Q: A lone tryptophan sits in a helix of the target, a DUF6894 domain-containing protein from Microvirga. The binder is a 65-residue minibinder with two helices.

The target sequence: MPRFYIDLRSHFGTTEDPEGVELPDIATAKAEALKIAASLSGNWAHLPPQYSADIRIEIMSEDLRPLLMIPYFEIASSSLESNLLDQQM

The starting binder: SELEREARRLELRIYRAVAEESLEYYGELVAENPDDKRIQRTARGMMRNLRRALREIAREEAELA

This is the structural model for those sequences.
């Protein structure tokens, strides 16, 4: 089972994932990263844009090679889309 | 110039306000999610970074005083 490291980068610095998580593939790792971001994002929309626009997630391989970077606009869009789908169901 | 220093003082005031508000938010998130290890780790990491930023803001404010 591959291990992925999900780091959060922001204007104030990087929060590194010291343990990582074993997930079957990168698509699952992306979904996990977006879930974590949604949990943390409650005050991001209230920040001045220069502070929120720098927020991003970087998913790293076990060898600490960057695999995927998820920028703030994708995090924000994904959260809104998920919320709308939940309301429809 | 004095205009540039005053602009920087204003910028630091905003930066401090953002950092303090964010620190309170993540502190509450940690308290409200005691069993979620991912939230605990990531929010505490954010708080660590915010505390460091607040120390650097205070240092620069003193230099500009």
């Amino acid at each position: 089972m591959p291990r992925f490291y999900i780091d959060l980068r922001s204007h104030f610095g990087t929060t590194e994932d010291p343990e990582g998580v074993e997930l079957p593939d990168i698509a699952t790792a992306k979904a996990e990263a977006l879930k974590i971001a949604a949990s943390l994002s409650g005050n991001w929309a209230h920040l001045p844009p220069q502070y929120s626009a720098d927020i991003r997630i970087e998913i790293m391989s076990e060898d600490l090679r960057p695999l995927l970077m998820i920028p703030y606009f994708e995090i924000a869009s994904s959260s809104l889309e998920s919320n709308l789908l939940d309301q429809q169901m | 110039s004095e205009l540039e220093r005053e602009a920087r003082r204003l910028e630091l005031r905003i930066y401090r306000a953002v950092a303090e508000e964010s620190l309170e938010y993540y502190g509450e998130l940690v308290a409200e999610n005691p069993d979620d290890k991912r939230i605990q780790r990531t929010a505490r990491g954010m708080m660590r970074n915010l505390r460091r930023a607040l120390r650097e803001i205070a240092r620069e404010e003193a230099e500009l005083a």

What kind of evidence is there?

A: All structures and binding effects here are predicted, and none is measured. Each mutant is compared with the parent sequence, meaning the best design so far. The starting binder has no reliable placement on the target.

Q: S22D and L50S change one residue in each binder helix, neither with known contacts. Is this mutant worse at binding than the parent sequence?

A: No, it is predicted to be about equivalent. Adding a charge and removing a hydrophobic side chain leaves the placement uncertain, and neither edit is kept.

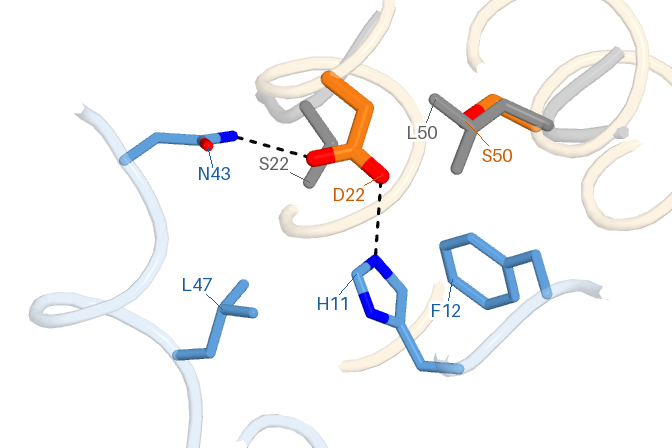
S22D and L50S with target His11, Phe12, Asn43 and Leu47; old side chains are gray, new ones orange and target residues blue. Throughout, dashed lines are the polar contacts of just the one model drawn; some don't hold up in repeat predictions, and the text doesn't count them.

Q: Binder Ala43, in the second helix, has no assigned partner. Can you tell me whether A43I damages the interface?

A: No, binding likely holds. The isoleucine rests against target Leu40, a natural hydrophobic pairing, but brings no clear advantage and is not kept.

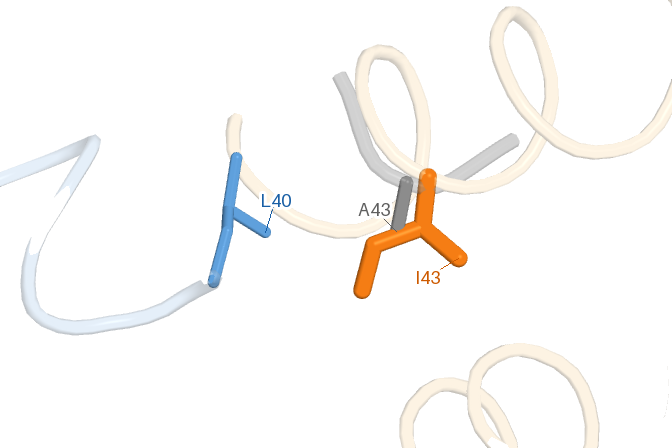
A43I beside target Leu40.

Q: Binder Tyr15, in the first helix, and Met46, in the second, also lack defined contacts. Comment on whether Y15F with M46S favours or disfavours binding.

A: The pair is predicted to disfavour it. The binder remains unsettled, and the loss cannot be assigned to either edit.

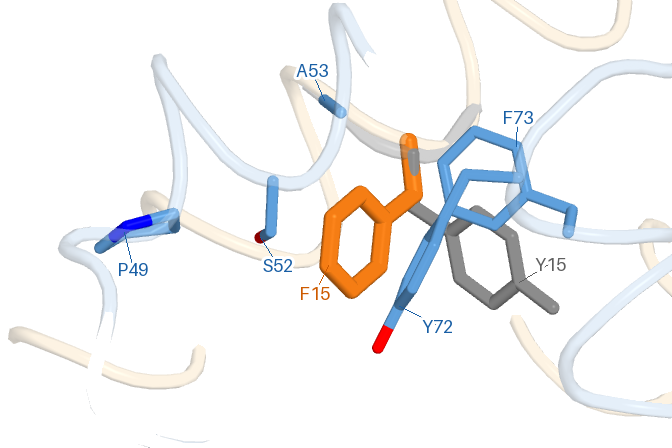
Y15F with target Pro49, Ser52, Ala53, Tyr72 and Phe73, the old binder overlaid on the new pose.

Q: V18L enlarges a first-helix residue whose partners are unknown. Is this mutant a worse binder?

A: Yes, it is predicted to be worse. With no dependable pose, contacts cannot say why.

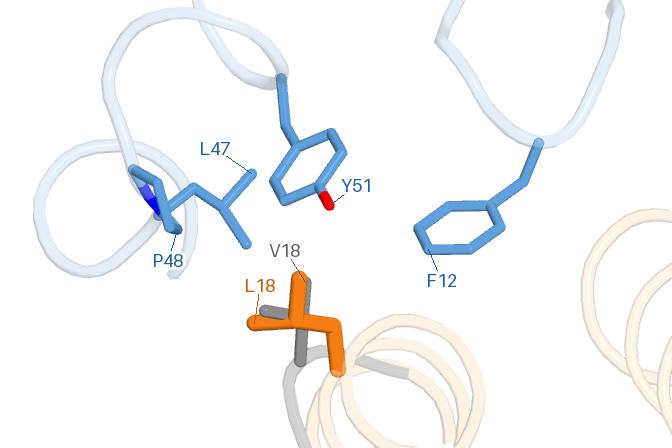
V18L with target Phe12, Leu47, Pro48 and Tyr51.

Q: I14W adds bulk to the binder's first helix and L50A trims the second, both at positions without established contacts. Does that damage the interface?

A: Yes, binding likely suffers. No clear arrangement emerges, and either change could be responsible.

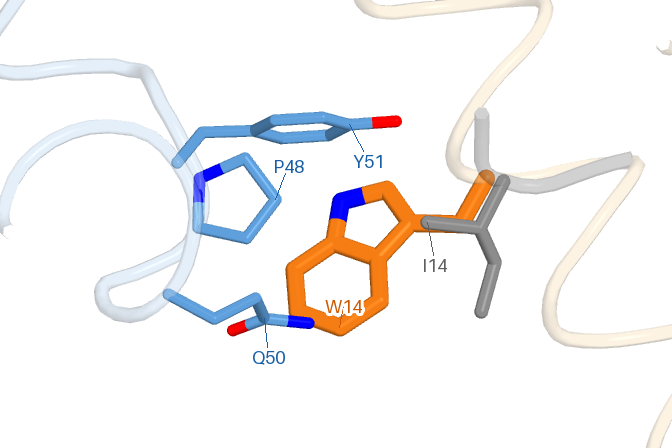
I14W with target Pro48, Gln50 and Tyr51.

Q: Binder Ala19, in the first helix, has no known partner either. Does A19Y favour or disfavour binding?

A: It disfavours binding in the prediction. The large ring may be hard to accommodate, but the pose is too uncertain to tell.

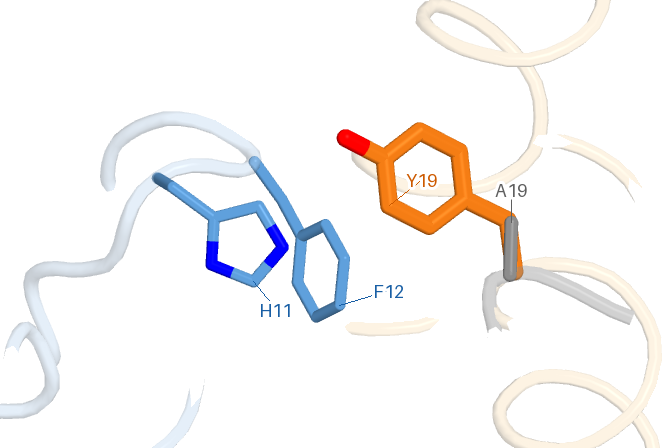
A19Y near target His11 and Phe12.

Q: K37R replaces a lysine with no defined contacts at the start of the binder's second helix. Is the mutant worse than the parent sequence?

A: No, it is predicted to be better, and it becomes the parent sequence. The binder now has a credible pose, with Arg37 forming a salt bridge to Glu19 in a target loop. Arginine's broad, charged tip may hold the carboxylate better than lysine's single amine.

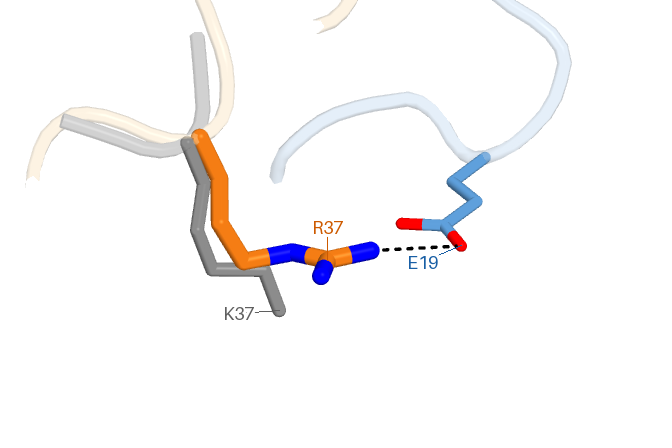
K37R beside target Glu19.

Q: In that pose, binder Ser22 hydrogen-bonds to target Asn43. Would S22N damage the interface?

A: Yes, binding likely suffers badly, and the pose becomes unreliable again. Asparagine can also hydrogen-bond, so its larger size or different geometry may be the trouble.

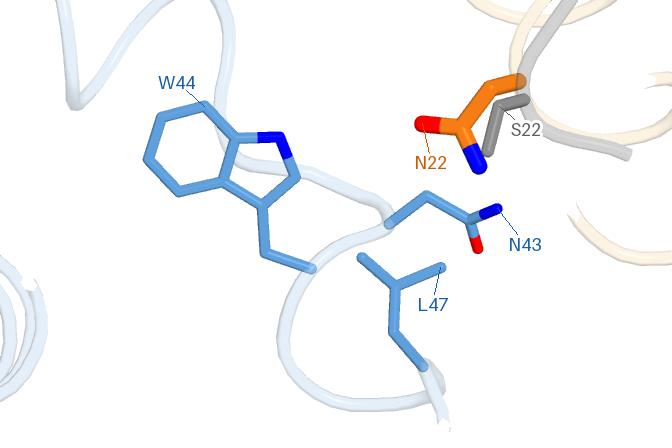
S22N with target Asn43, Trp44 and Leu47.

Q: Binder Tyr15 lies against target His11, Phe12 and Tyr51. Comment on what Y15F alone does to binding.

A: It is predicted to disfavour binding, and the binder loses its defined placement. Only a hydroxyl is removed, which suggests that polarity matters here, although the tyrosine shows no hydrogen bond to the target.

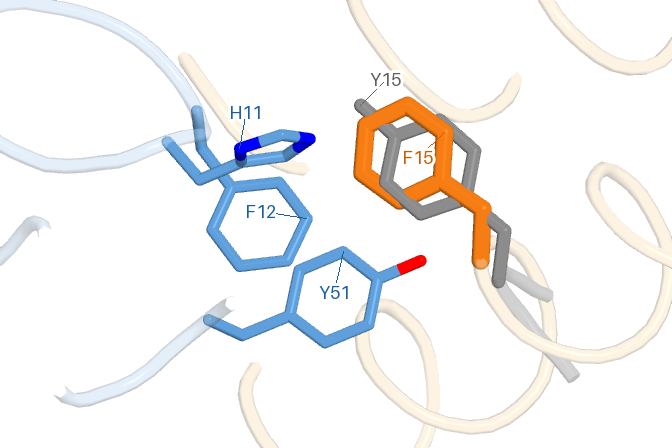
Y15F with target His11, Phe12 and Tyr51.

Q: Y15D replaces that same ring, and its three contacts, with a short acid. Is this mutant worse?

A: No, predicted binding is better, and the edit is carried forward. Asp15 touches target Tyr51 and hydrogen-bonds to it. Binder Ile14 also gains contact with Tyr51, while binder Asn49 trades contact with target Phe12 for a hydrogen bond to Thr15. A polar group seems more useful at this position than an aromatic ring.

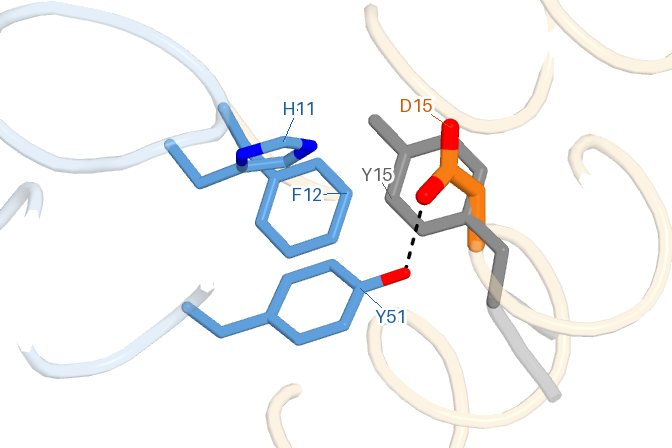
Y15D with target His11, Phe12 and Tyr51.

Q: Binder Thr42, in the second helix, sits against Ile36 and Leu40 of a target helix. Can you say whether T42K damages the interface?

A: Yes, binding likely suffers. Lys42 keeps both contacts and adds a hydrogen bond to the backbone of target Ile6, while binder Asn49 loses its bond to target Thr15. Placing a charge in such hydrophobic surroundings may cost more than the new bond repays.

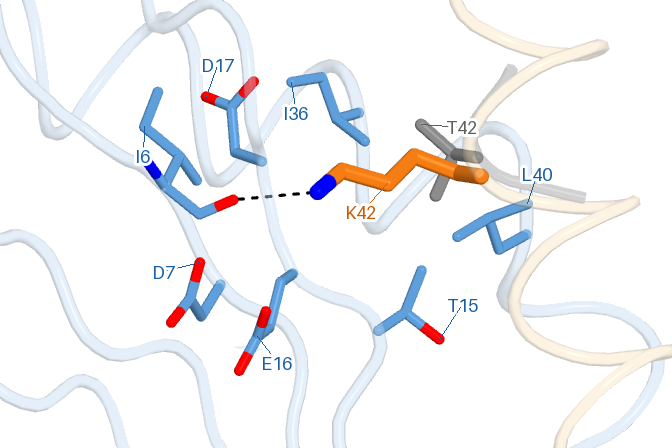
T42K with target Ile6, Asp7, Thr15, Glu16, Asp17, Ile36 and Leu40.

Q: Does T42I, at the same threonine beside target Ile36 and Leu40, favour or disfavour binding?

A: It is predicted to favour binding and joins the parent sequence. Ile42 contacts Leu40, and binder Arg41 gains a salt bridge to target Asp17 and contact with Pro18. Binder Tyr26 leaves Leu40, and the Asn49 bond to target Thr15 disappears here too, so that loss alone probably does not explain the lysine result. A nonpolar side chain appears to suit this patch.

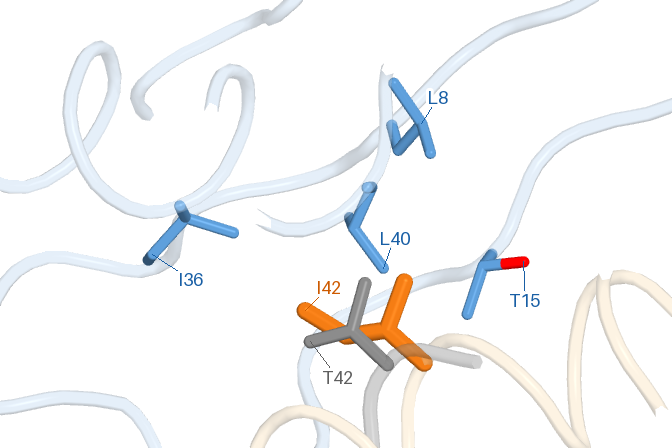
T42I with target Leu8, Thr15, Ile36 and Leu40.

Q: Binder Glu21, in the first helix, only grazes target Asn43. Is the E21D mutant worse at binding?

A: No, it is modelled as about equivalent and is not kept. The shorter acid makes no lasting contact, so this position probably contributes little.

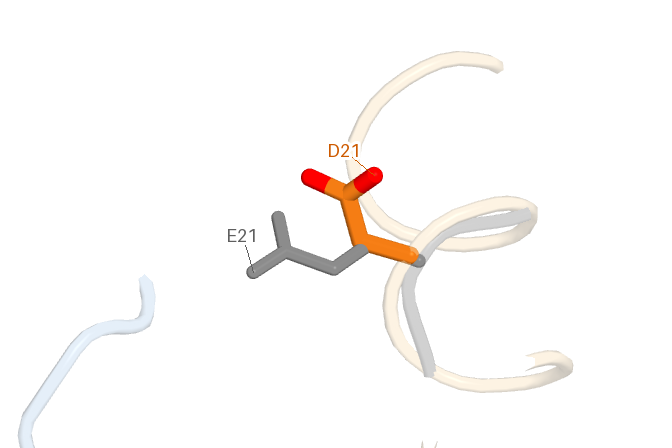
E21D, with no target residue close enough to be drawn.

Q: Binder Leu50 leans on Phe12 in a target loop. Does L50M damage the interface?

A: No, binding likely holds, and the parent sequence keeps its leucine. Methionine meets the same ring, suggesting that either hydrophobic side chain can cover it.

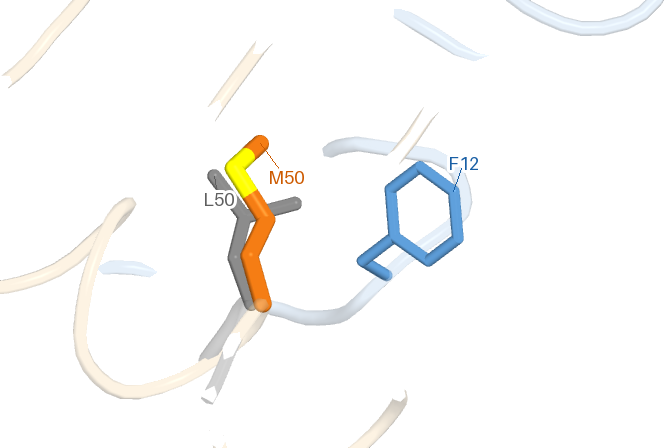
L50M beside target Phe12.

Q: Binder Ile14 touches target Tyr51, while binder Arg38 touches target Ile36 and forms a salt bridge with Glu32. Comment on I14L together with R38H.

A: The pair favours binding in the prediction, and both edits are kept. Leu14 stays on Tyr51, and His38 stays on Ile36 without the salt bridge. Binder Asp15 gains a backbone hydrogen bond to Tyr51, and binder Arg41 gains bonds to the backbone of target Ile6 and Glu16. The binder may be seated better overall, but neither edit can take the credit alone.

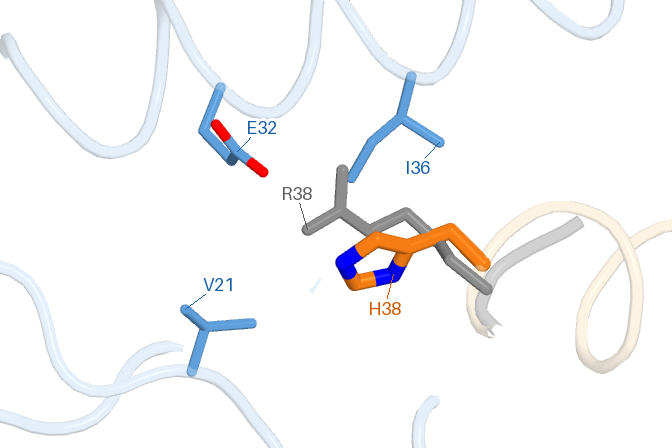
R38H with target Val21, Glu32 and Ile36.

Q: Binder Tyr25, in the first helix, lies against target Leu40, Gly42 and Asn43 and hydrogen-bonds to the backbone of the first two. Is the Y25F mutant worse?

A: Yes, it is predicted to be far worse. The ring keeps its three contacts but cannot make the hydrogen bonds. Binder Leu29 also loses target Leu40, and binder Met46 loses its backbone bond to target Thr15. New bonds from binder Ser22 and Tyr26 to Asn43 do not compensate. The hydroxyl probably anchors the binder where the target helix ends and leaves backbone groups available.

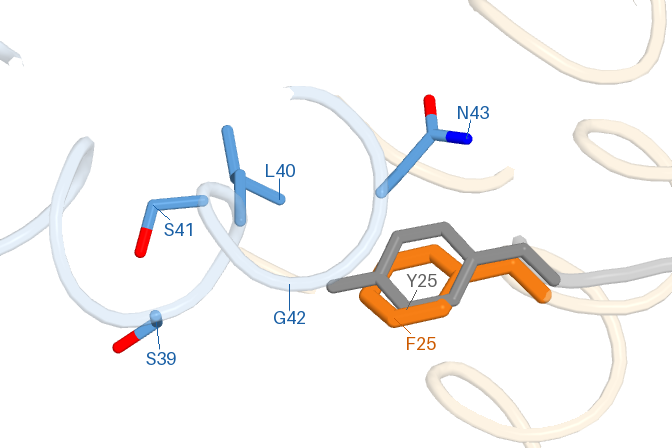
Y25F with target Ser39, Leu40, Ser41, Gly42 and Asn43.

Q: Binder Ser22 now just brushes target Asn43 and Leu47. Binder Met46 contacts target Leu8, Thr14 and Thr15, with a backbone hydrogen bond to Thr15. Would S22M with M46V damage the interface?

A: Yes, binding likely suffers greatly. Met22 reaches target Phe12 and Leu47, but Val46 touches only Thr15. Binder Tyr25 loses its hold on target Leu40, and Arg41 replaces Arg37 as the partner of target Glu19. New hydrogen bonds from binder Asp15 and Tyr26 do not rescue it. Crowding at position 22 or lost reach at 46 could be responsible, but this mutant cannot separate them.

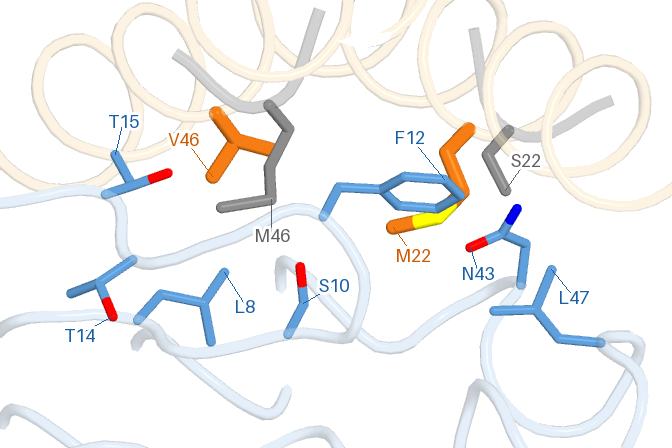
M46V and S22M with target Leu8, Ser10, Phe12, Thr14, Thr15, Asn43 and Leu47.

Q: Which design comes out best overall?

A: The one carrying I14L, Y15D, K37R, R38H and T42I. It is predicted to bind far better than the starting binder, with a confidently modelled interface.

Its sequence: SELEREARRLELRLDRAVAEESLEYYGELVAENPDDRHIQRIARGMMRNLRRALREIAREEAELA

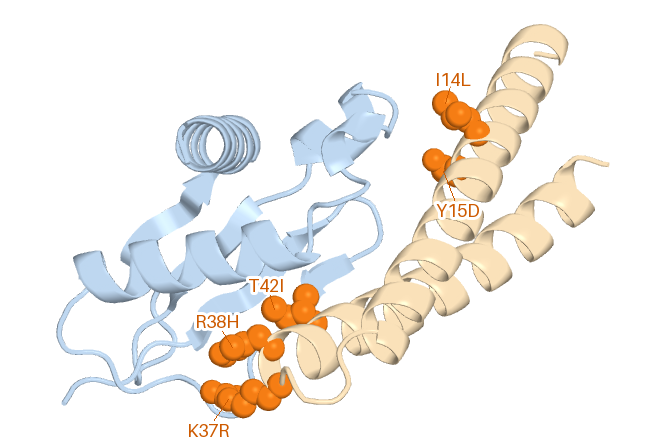
The final complex, with the target pale blue, the binder pale orange and side chains that differ from the start as orange spheres.

Q: What does this target want from a binder?

A: The predictions favour hydrophobic cover held in place by specific polar contacts. On the binder's first helix, that means a tyrosine at 25 to bond with the backbone of target Leu40 and Gly42, and an aspartate at 15 to bond with target Tyr51. Beside them, binder Tyr26 hydrogen-bonds to the target's tryptophan, Trp44, and binder Leu14 and Val18 lie against Tyr51.

On the second helix, they favour arginines at 37 and 41 facing the acidic target loop at Glu19 and Asp17, though 41 is never varied. Isoleucine at 42 and methionine at 46 together cover target Leu8, Thr14, Thr15 and Leu40. Leucine or methionine serves at 50, joining binder Val18, Ala19 and Ala53 around target Phe12.

The predictions argue against phenylalanine at 15 or 25, lysine at 42 and asparagine at 22. Enlarging 18 or 19 and shortening 46 also look risky, though that evidence comes from uncertain poses or paired edits.